# Refining an antibody against a Streptomyces acyl carrier protein

A serine stands at the start of a helix, between an aspartate and a leucine. In acyl carrier proteins, this is the serine that bears the phosphopantetheine arm. Our target is one such protein from Streptomyces, and our binder is an antibody Fv. All structures and binding outcomes here are computed predictions, not laboratory measurements.

Target sequence: MTRTDILRVVRTAVGEVLGVAPEAVGETDDLVDTHNVDSLELMEIGVRVERALGVRVEVERVREMRTPADVVAYLRTLTPSGTPEEVTG

Starting antibody: VH: EVQLVESGAEVKKPGASVKVSCKASGYTFTKYYIHWVRQAPGQRLEWMGWINPKRGTTKYSQKFQDRVTITRDTSASTAYMELSSLRSEDTAIYYCARNNLEIDFVGGRLSIALFDYWGQGTLVTVSS VL: QSALTQPASVSGSPGQSITISCTGTSSNVGRYNFVSWFQQHPGKAPKLMLYDVSNRPSGVSSRFSGSKSGNTASLTISGLQAEDEADYYCSSFDLDRGIVFGGGTKLTVL

A model of the two together, with the target as the first chain:
Amino acid sequence: MTRTDILRVVRTAVGEVLGVAPEAVGETDDLVDTHNVDSLELMEIGVRVERALGVRVEVERVREMRTPADVVAYLRTLTPSGTPEEVTG
Amino acid sequence: EVQLVESGAEVKKPGASVKVSCKASGYTFTKYYIHWVRQAPGQRLEWMGWINPKRGTTKYSQKFQDRVTITRDTSASTAYMELSSLRSEDTAIYYCARNNLEIDFVGGRLSIALFDYWGQGTLVTVSS
Amino acid sequence: QSALTQPASVSGSPGQSITISCTGTSSNVGRYNFVSWFQQHPGKAPKLMLYDVSNRPSGVSSRFSGSKSGNTASLTISGLQAEDEADYYCSSFDLDRGIVFGGGTKLTVL
């Protein structure tokens, strides 16, 4: 997936959790200061992103992310592999 | 001082509805989720759902989602839980509890299951 | 059935230590450190004893401690006292279910 595709997924997830259009979610908006995101909303955003991209989001990395751009950068570290190579189980 | 004060005990017939209130005081109502948890006599605690009072958004336990509605009135600092189509097995004490979900980046805190204050509980009895 | 498994009862003598287990899955206890423990005396609302696995709220005795390994969280009560006799519940966060509780453990102090 391209960076643009990942950003679309992130902005859609944030918009769904907050009840706003994805267009209202600026790429550099501080999710806490601008959008008043709380801990549970952040976890719900994570769940939607995990399902959309087929990745596992680590809770410990949540503390490092303030903006959608930060989330996209993190997700790009998780999505270099589209197919699991392990098939023994 | 933080308080959650619930409405008084209710006696209902099967098929009726009940609406329990939870009035919060001593803190900023919109900063804490309100959860509803019930306990039938001699039984375990069951989570029913939550409301985000700043947005009015809710999540319900799958067991109750067809019959429970959680609402709030921010001007009254009050949350409500309404349970419809009551049955005898709905006889229980219904608690509200608050949860602090504010993200503290400086302190590194990201906490979700912190129910530090509970209402006194509301007994709902369903009998014919 | 409860989403988190606790023993139905445990017992100990005054001054002893006891441990209550809370076993979940990789979608709750094994995934997050959002584990809380509640004490409930008869006729009273639950009281928060521990949150985030091991943190004590203000006013909770240091005799109460918590830990977690894999999918199992534990509450340890040292120096048992008669007032510790109560029901104990664990809770966690589950991605799909929201808040989940254990079935409760009755602690008897003999």

Residues are numbered sequentially along each chain, not by an antibody scheme. The serine is target S39, flanked by D38 and L40. Heavy-chain Y33, W50 and the CDR-H3 loop gather around this stretch, while heavy-chain K54 and R55 pair with nearby acidic residues. The light chain covers target M43, V47 and V59 and reaches the charged E50 and R51.

Each step alters the incumbent, meaning the best design so far, and is compared with it.

## Step 1: heavy-chain R55L and F105E, light-chain R31D

The binder receives heavy-chain R55L and F105E with light-chain R31D. The predicted outcome is a large decline in binding.

In the incumbent, heavy-chain R55 and light-chain R31 form salt bridges with target E41 and E50 respectively, and both hydrogen-bond to the target backbone. Heavy-chain F105 rests against target V32, R63 and R66. The variant cannot be placed reliably, so its contacts are unknown. Lost charge pairing is a plausible cause, but no single change can be blamed. The starting design stays.

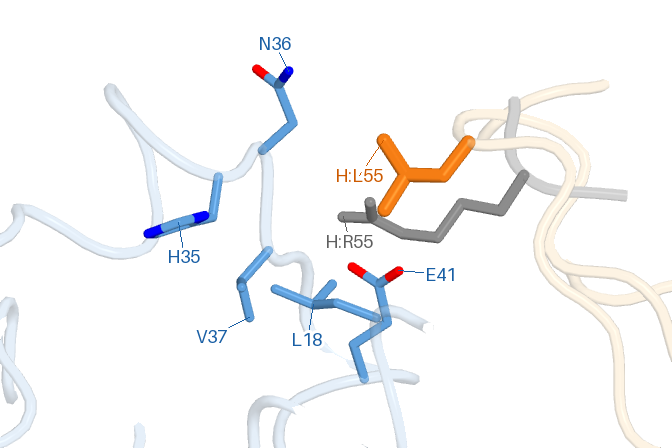
Heavy-chain R55L, with the old side chain in gray, the new one in orange, and target L18, H35, N36, V37 and E41 in blue. Each close-up shows one of several predicted models, with close polar atoms joined by dashes; the description keeps to bonds found in a majority of the models.

## Step 2: heavy-chain W50V and I103N

If heavy-chain W50V and I103N go ahead, the incumbent is predicted to remain the better binder.

Valine still touches target L40, as the larger tryptophan does. Asparagine, however, gives up the isoleucine's packing against target V32, D38, S39 and L42. Reduced nonpolar surface at either position could explain the decline, and neither change is kept.

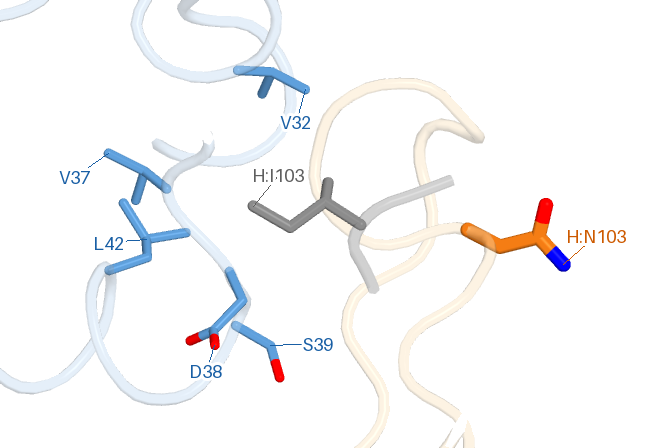
Heavy-chain I103N beside target V32, D38, S39 and L42.

## Step 3: heavy-chain L110D

One would expect the heavy-chain L110D variant to bind about as tightly as the incumbent.

Leucine lies against target S39 and V62, whereas aspartate only grazes target R63. Heavy-chain K54 also loses its salt bridges to target D38 and E41. These contacts appear dispensable here, but without a gain the incumbent stays.

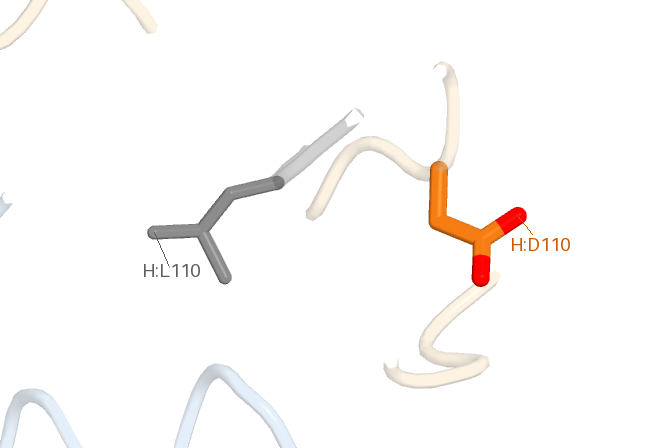
Heavy-chain L110D, with the old binder overlaid on the new pose.

## Step 4: heavy-chain L101I

Heavy-chain L101I, placed in the incumbent, seems to matter little for predicted binding.

Leucine touches target D38 and L40, and its backbone hydrogen-bonds to target S39. Isoleucine, which branches closer to the backbone, holds no lasting contact. The contacts do not explain why this costs so little. Leucine is retained.

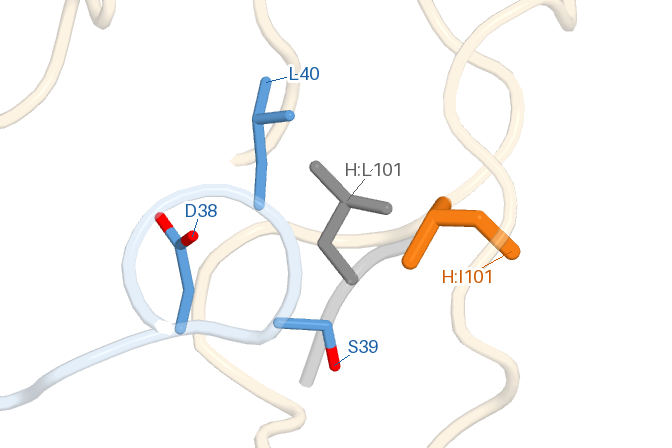
Heavy-chain L101I beside target D38, S39 and L40.

## Step 5: heavy-chain L101F, light-chain D96S

With heavy-chain L101F and light-chain D96S, the antibody is expected to bind about as tightly as before.

Phenylalanine loses the leucine's contacts, and serine drops the salt bridge to target R51. New packing, of heavy-chain K59 on target E44 and heavy-chain L110 on target M43, may compensate. Neither change is adopted.

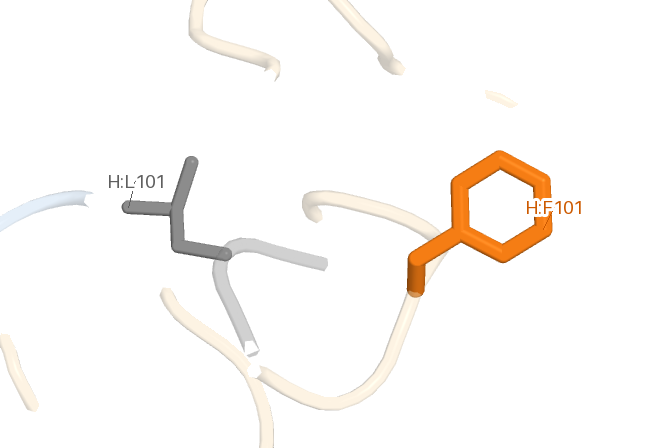
Heavy-chain L101F, with the old binder overlaid on the new pose.

## Step 6: heavy-chain L101H and L110I

Heavy-chain L101H and L110I are introduced together. Predicted binding is essentially unchanged.

Histidine preserves the backbone hydrogen bonds to target S39 and trades packing on L40 for a hydrogen bond to D38. Isoleucine keeps contact with target S39 and V62 and adds V59. The interface is largely conserved, and the incumbent stands.

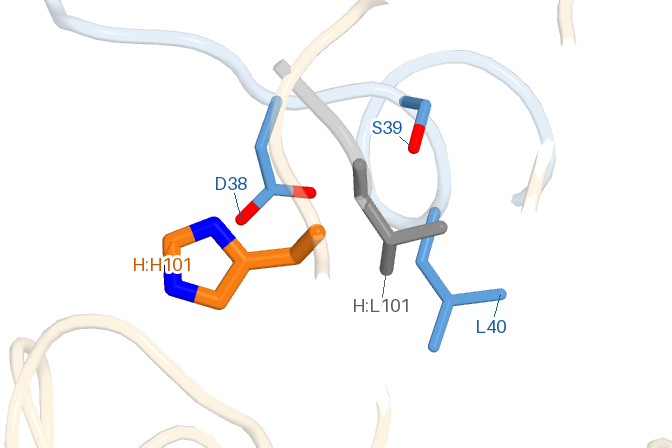
Heavy-chain L101H beside target D38, S39 and L40.

## Step 7: heavy-chain R55K and S111R, light-chain Y32D

If heavy-chain R55K and S111R go ahead with light-chain Y32D, the variant is predicted to roughly match the incumbent.

Lysine maintains the salt bridge to target E41, suggesting that a positive charge does much of this position's work. Heavy-chain R111 finds no stable partner, and light-chain D32 only brushes target M43 and V59, which the tyrosine covers. None is carried forward.

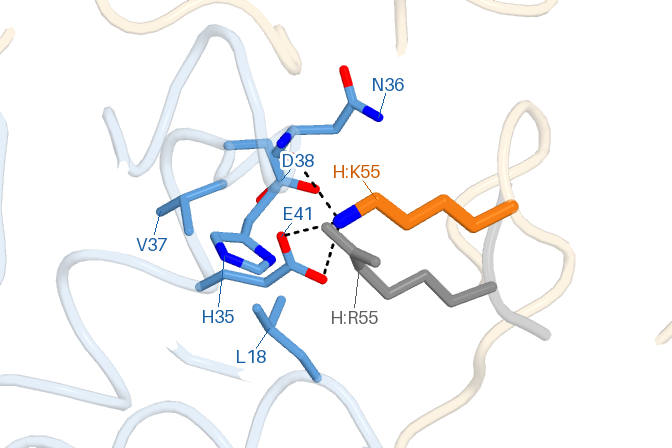
Heavy-chain R55K near target H35, N36, D38 and E41.

## Step 8: heavy-chain N100H, I103L and R109Y

One would expect heavy-chain N100H, I103L and R109Y to leave binding about where it is.

Heavy-chain position 100 has no settled contact either way, and Y109 merely skims target S39 and R63. Heavy-chain L103 retains only the contact with target D38, so the isoleucine's broader packing seems not to be essential. The incumbent remains.

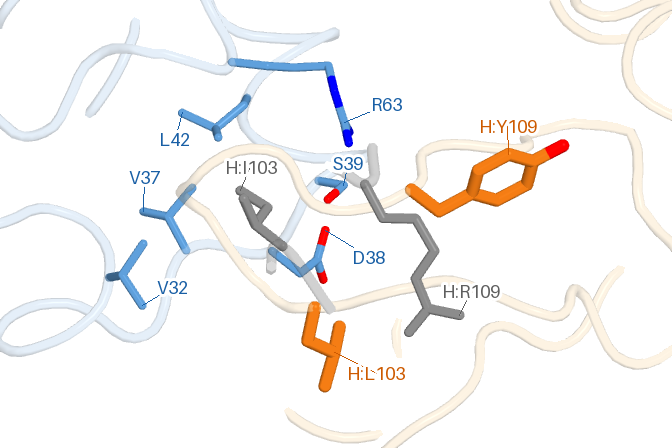
Heavy-chain I103L and R109Y with target V32, D38, S39, L42 and R63.

## Step 9: heavy-chain N100R and A113F

Heavy-chain N100R and A113F, placed in the incumbent, appear favorable to predicted binding.

Neither position holds a steady target contact before or after. Elsewhere, heavy-chain W50 and K59 now meet target E44, and the backbone of heavy-chain E102 hydrogen-bonds to that of target S39, while heavy-chain K54 loses its salt bridges. The larger side chains may act indirectly by reshaping the loop. Both enter the new incumbent.

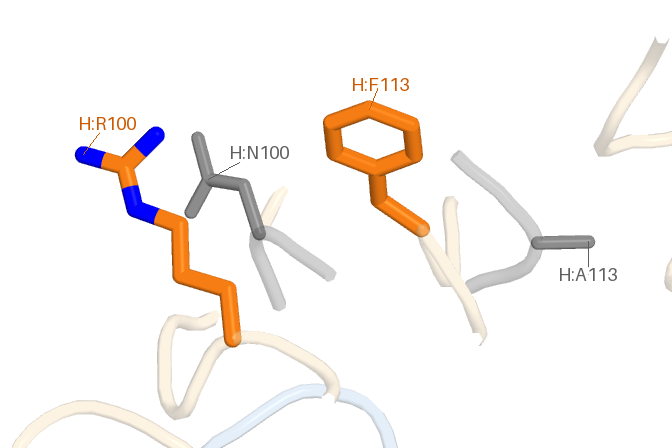
A close view of heavy-chain N100R and A113F.

## Step 10: heavy-chain L110D, light-chain F34Y and L95V

With heavy-chain L110D and light-chain F34Y and L95V, the antibody is expected to bind more tightly.

Heavy-chain position 110 exchanges packing on target S39, M43 and V59 for a hydrogen bond from its backbone to target R63. Light-chain position 34 trades target M43 for a hydrogen bond to R63, presumably through its new hydroxyl. Light-chain V95 still touches target V47, and heavy-chain V106 settles onto target V32 and D38.

All three changes are kept. Since L110D alone is neutral in step 3, the gain may come from its companions or from the altered loop.

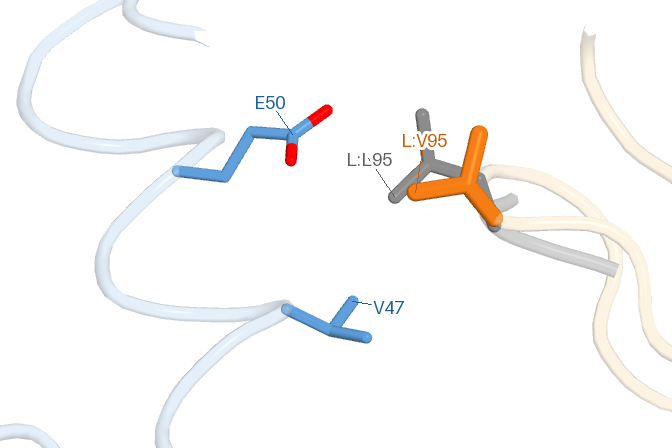
Light-chain L95V beside target V47 and E50.

## Step 11: heavy-chain L101I, light-chain Y32I

The binder receives heavy-chain L101I and light-chain Y32I. The computed outcome is a decline in binding.

Heavy-chain I101 keeps the leucine's contact with target L40, but light-chain I32 loses the tyrosine's hold on target V59. The missing ring is a suspect, although both positions tolerate replacement in the starting design. The pair is discarded.

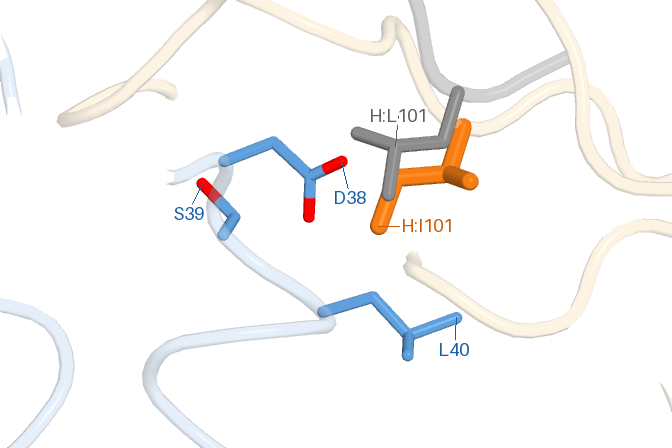
Heavy-chain L101I with target D38, S39 and L40.

## Step 12: heavy-chain K31N, I112F and F113H

If heavy-chain K31N, I112F and F113H go ahead, the incumbent is predicted to stay the stronger binder.

By now heavy-chain F113 lies against target L40 and M43, and the more polar histidine loses this packing. Heavy-chain F112 keeps target L40 and M43 but lacks the isoleucine's contacts with S39 and R63. Heavy-chain position 31 has no stable contact in either design. Poorer coverage of the helix probably contributes, and the changes are dropped.

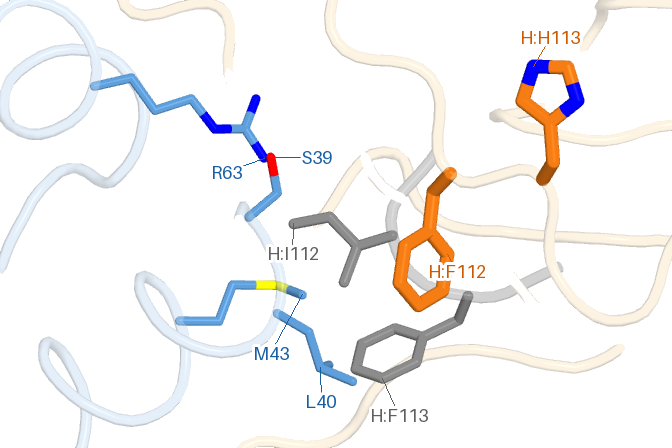
Heavy-chain I112F and F113H with target S39, L40, M43 and R63.

## Step 13: heavy-chain G108K

One would expect the heavy-chain G108K variant to bind more tightly than the incumbent.

Glycine scarcely reaches target R63, and lysine has no lasting partner. However, heavy-chain D110 now sits against target S39 and hydrogen-bonds to it, while heavy-chain I112 leaves target M43. Replacing a flexible glycine may steady a useful loop shape. The lysine is carried forward.

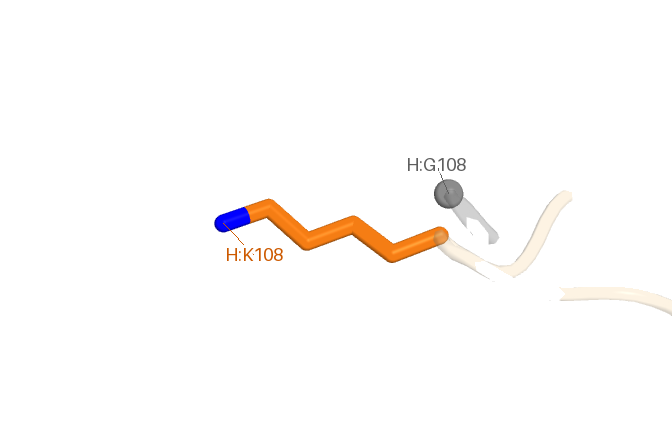
A close view of heavy-chain G108K.

## Step 14: heavy-chain L101V, light-chain D96E

Heavy-chain L101V with light-chain D96E seems unfavorable to modelled binding.

The shorter valine no longer reaches target L40. Light-chain position 96 only grazes target R51 with either acid, but neighboring light-chain V95 loses target V47. Either loss of hydrophobic packing could be responsible. The incumbent stays.

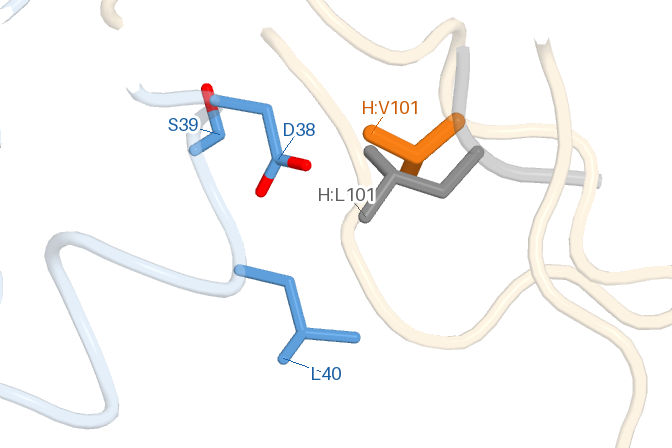
Heavy-chain L101V beside target D38, S39 and L40.

## Step 15: heavy-chain Y33N

With heavy-chain Y33N, the antibody is expected to bind far less tightly.

Asparagine still hydrogen-bonds to target D38, but the ring's packing against D38 and L40 disappears and the pose shifts. Because this change comes alone, it suggests that the hydrogen bond is not enough and that the aromatic ring helps seat the antibody. Tyrosine is retained.

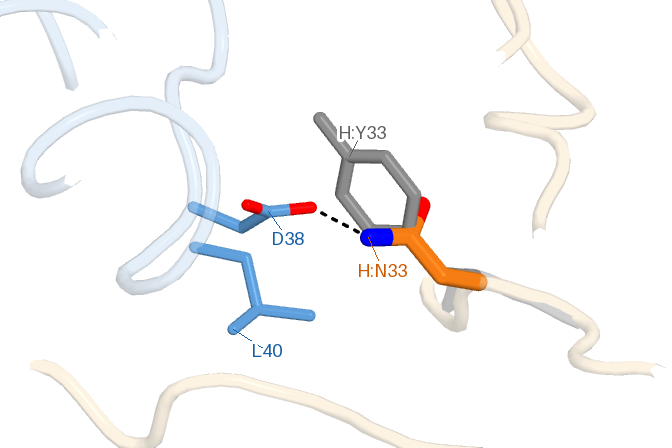
Heavy-chain Y33N with target D38 and L40, the old binder overlaid on the new pose.

## Step 16: heavy-chain L101G and I103R, light-chain R31P

Heavy-chain L101G and I103R are combined with light-chain R31P. The prediction is a large drop in binding.

Glycine gives up target L40, while heavy-chain R103 reaches target V32 in place of a faint contact with D38. Proline forfeits light-chain R31's salt bridge to target E50 and its hydrogen bond to the target V57 backbone. Step 1 also removes this arginine, which hints at its importance without isolating it. Nothing is kept.

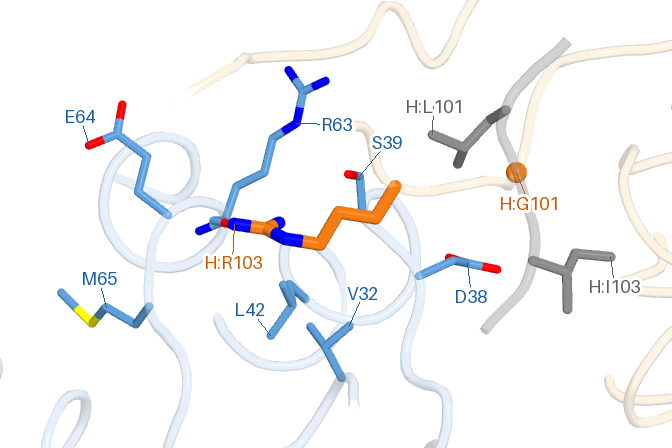
Heavy-chain I103R and L101G near target V32, D38, S39, L42 and R63, the old binder overlaid on the new pose.

## Step 17: heavy-chain E102G

If heavy-chain E102G goes ahead, the incumbent is predicted to remain the better binder.

The glutamate only brushes target D38, and glycine makes no stable contact. Yet heavy-chain L101, D104 and V106 lose their packing on target L40, N36 and L42 respectively. Added flexibility may loosen the whole loop. Glutamate stays.

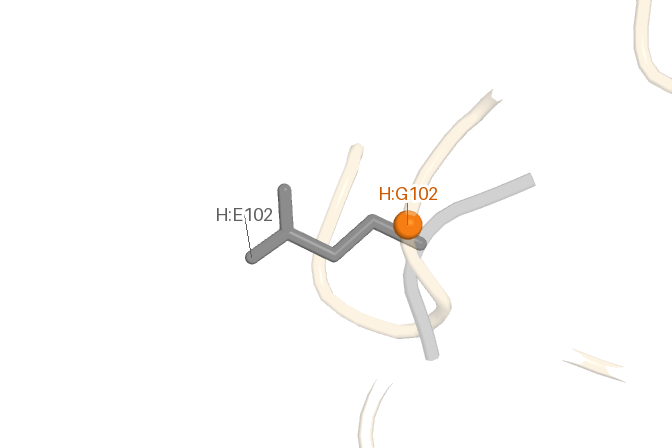
A close view of heavy-chain E102G.

## Step 18: heavy-chain L101H and D104P

One would expect the variant with heavy-chain L101H and D104P to bind more weakly than the incumbent.

Histidine meets target D38 instead of L40. Proline leaves target N36 for V32, D38 and L42, the patch used by heavy-chain V106, which loses target L42. The new contacts apparently fail to repay those displaced, and both changes are set aside.

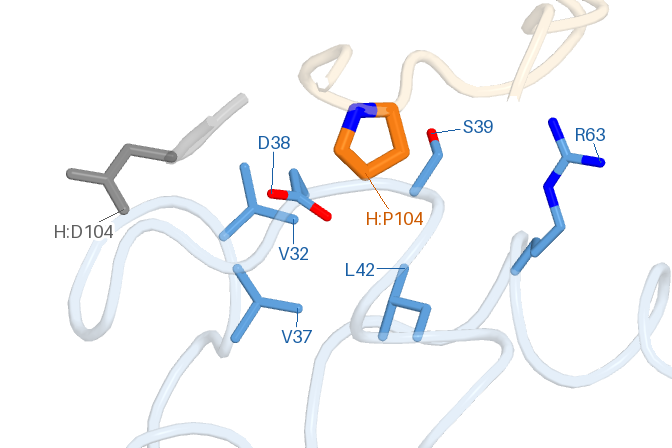
Heavy-chain D104P near target V32, D38, S39 and L42, the old binder overlaid on the new pose.

## The resulting antibody

The best design is the incumbent from step 13, carrying heavy-chain N100R, G108K, L110D and A113F with light-chain F34Y and L95V. It is predicted to bind far better than the starting antibody, and its interface is modelled with confidence.

Final antibody: VH: EVQLVESGAEVKKPGASVKVSCKASGYTFTKYYIHWVRQAPGQRLEWMGWINPKRGTTKYSQKFQDRVTITRDTSASTAYMELSSLRSEDTAIYYCARNRLEIDFVGKRDSIFLFDYWGQGTLVTVSS VL: QSALTQPASVSGSPGQSITISCTGTSSNVGRYNYVSWFQQHPGKAPKLMLYDVSNRPSGVSSRFSGSKSGNTASLTISGLQAEDEADYYCSSFDVDRGIVFGGGTKLTVL

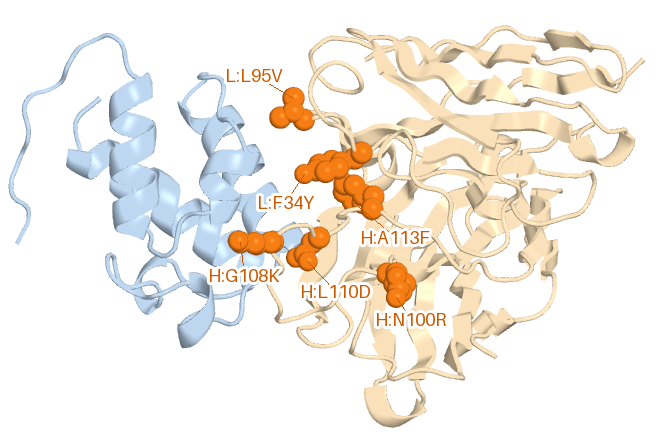
The final complex, with the target in pale blue, the binder in pale orange, and side chains that differ from the start as orange spheres.

## What this target wants from a binder

The predictions favor hydrophobic cover over target L40, supplied by heavy-chain Y33, W50, L101, I112 and F113. The clearest evidence is for Y33, which combines an aromatic ring with a hydrogen bond to target D38. Light-chain Y32, Y34, F93 and V95 extend the cover across target M43, V47 and V59, and heavy-chain V106 offers a small nonpolar side chain to target V32 and L42.

Around this core, they favor complementary polar groups. Heavy-chain R55 and K59 and light-chain R31 present positive charges to target E41, E44 and E50 respectively. Heavy-chain D110 hydrogen-bonds to target S39, and light-chain Y34 to target E60. The salt bridges of heavy-chain K54 appear dispensable.

The predictions argue against shrinking heavy-chain Y33 to asparagine and against glycine at heavy-chain 102 or 108, where loop shape seems to matter more than direct contact. With less certainty, because the changes come in groups, they also disfavor removing the positive charges facing target E41 and E50, or thinning the packing on target L40. Tolerance may depend on context: heavy-chain position 101 accepts several side chains in the starting design, but every later variant that replaces its leucine is predicted to bind less well.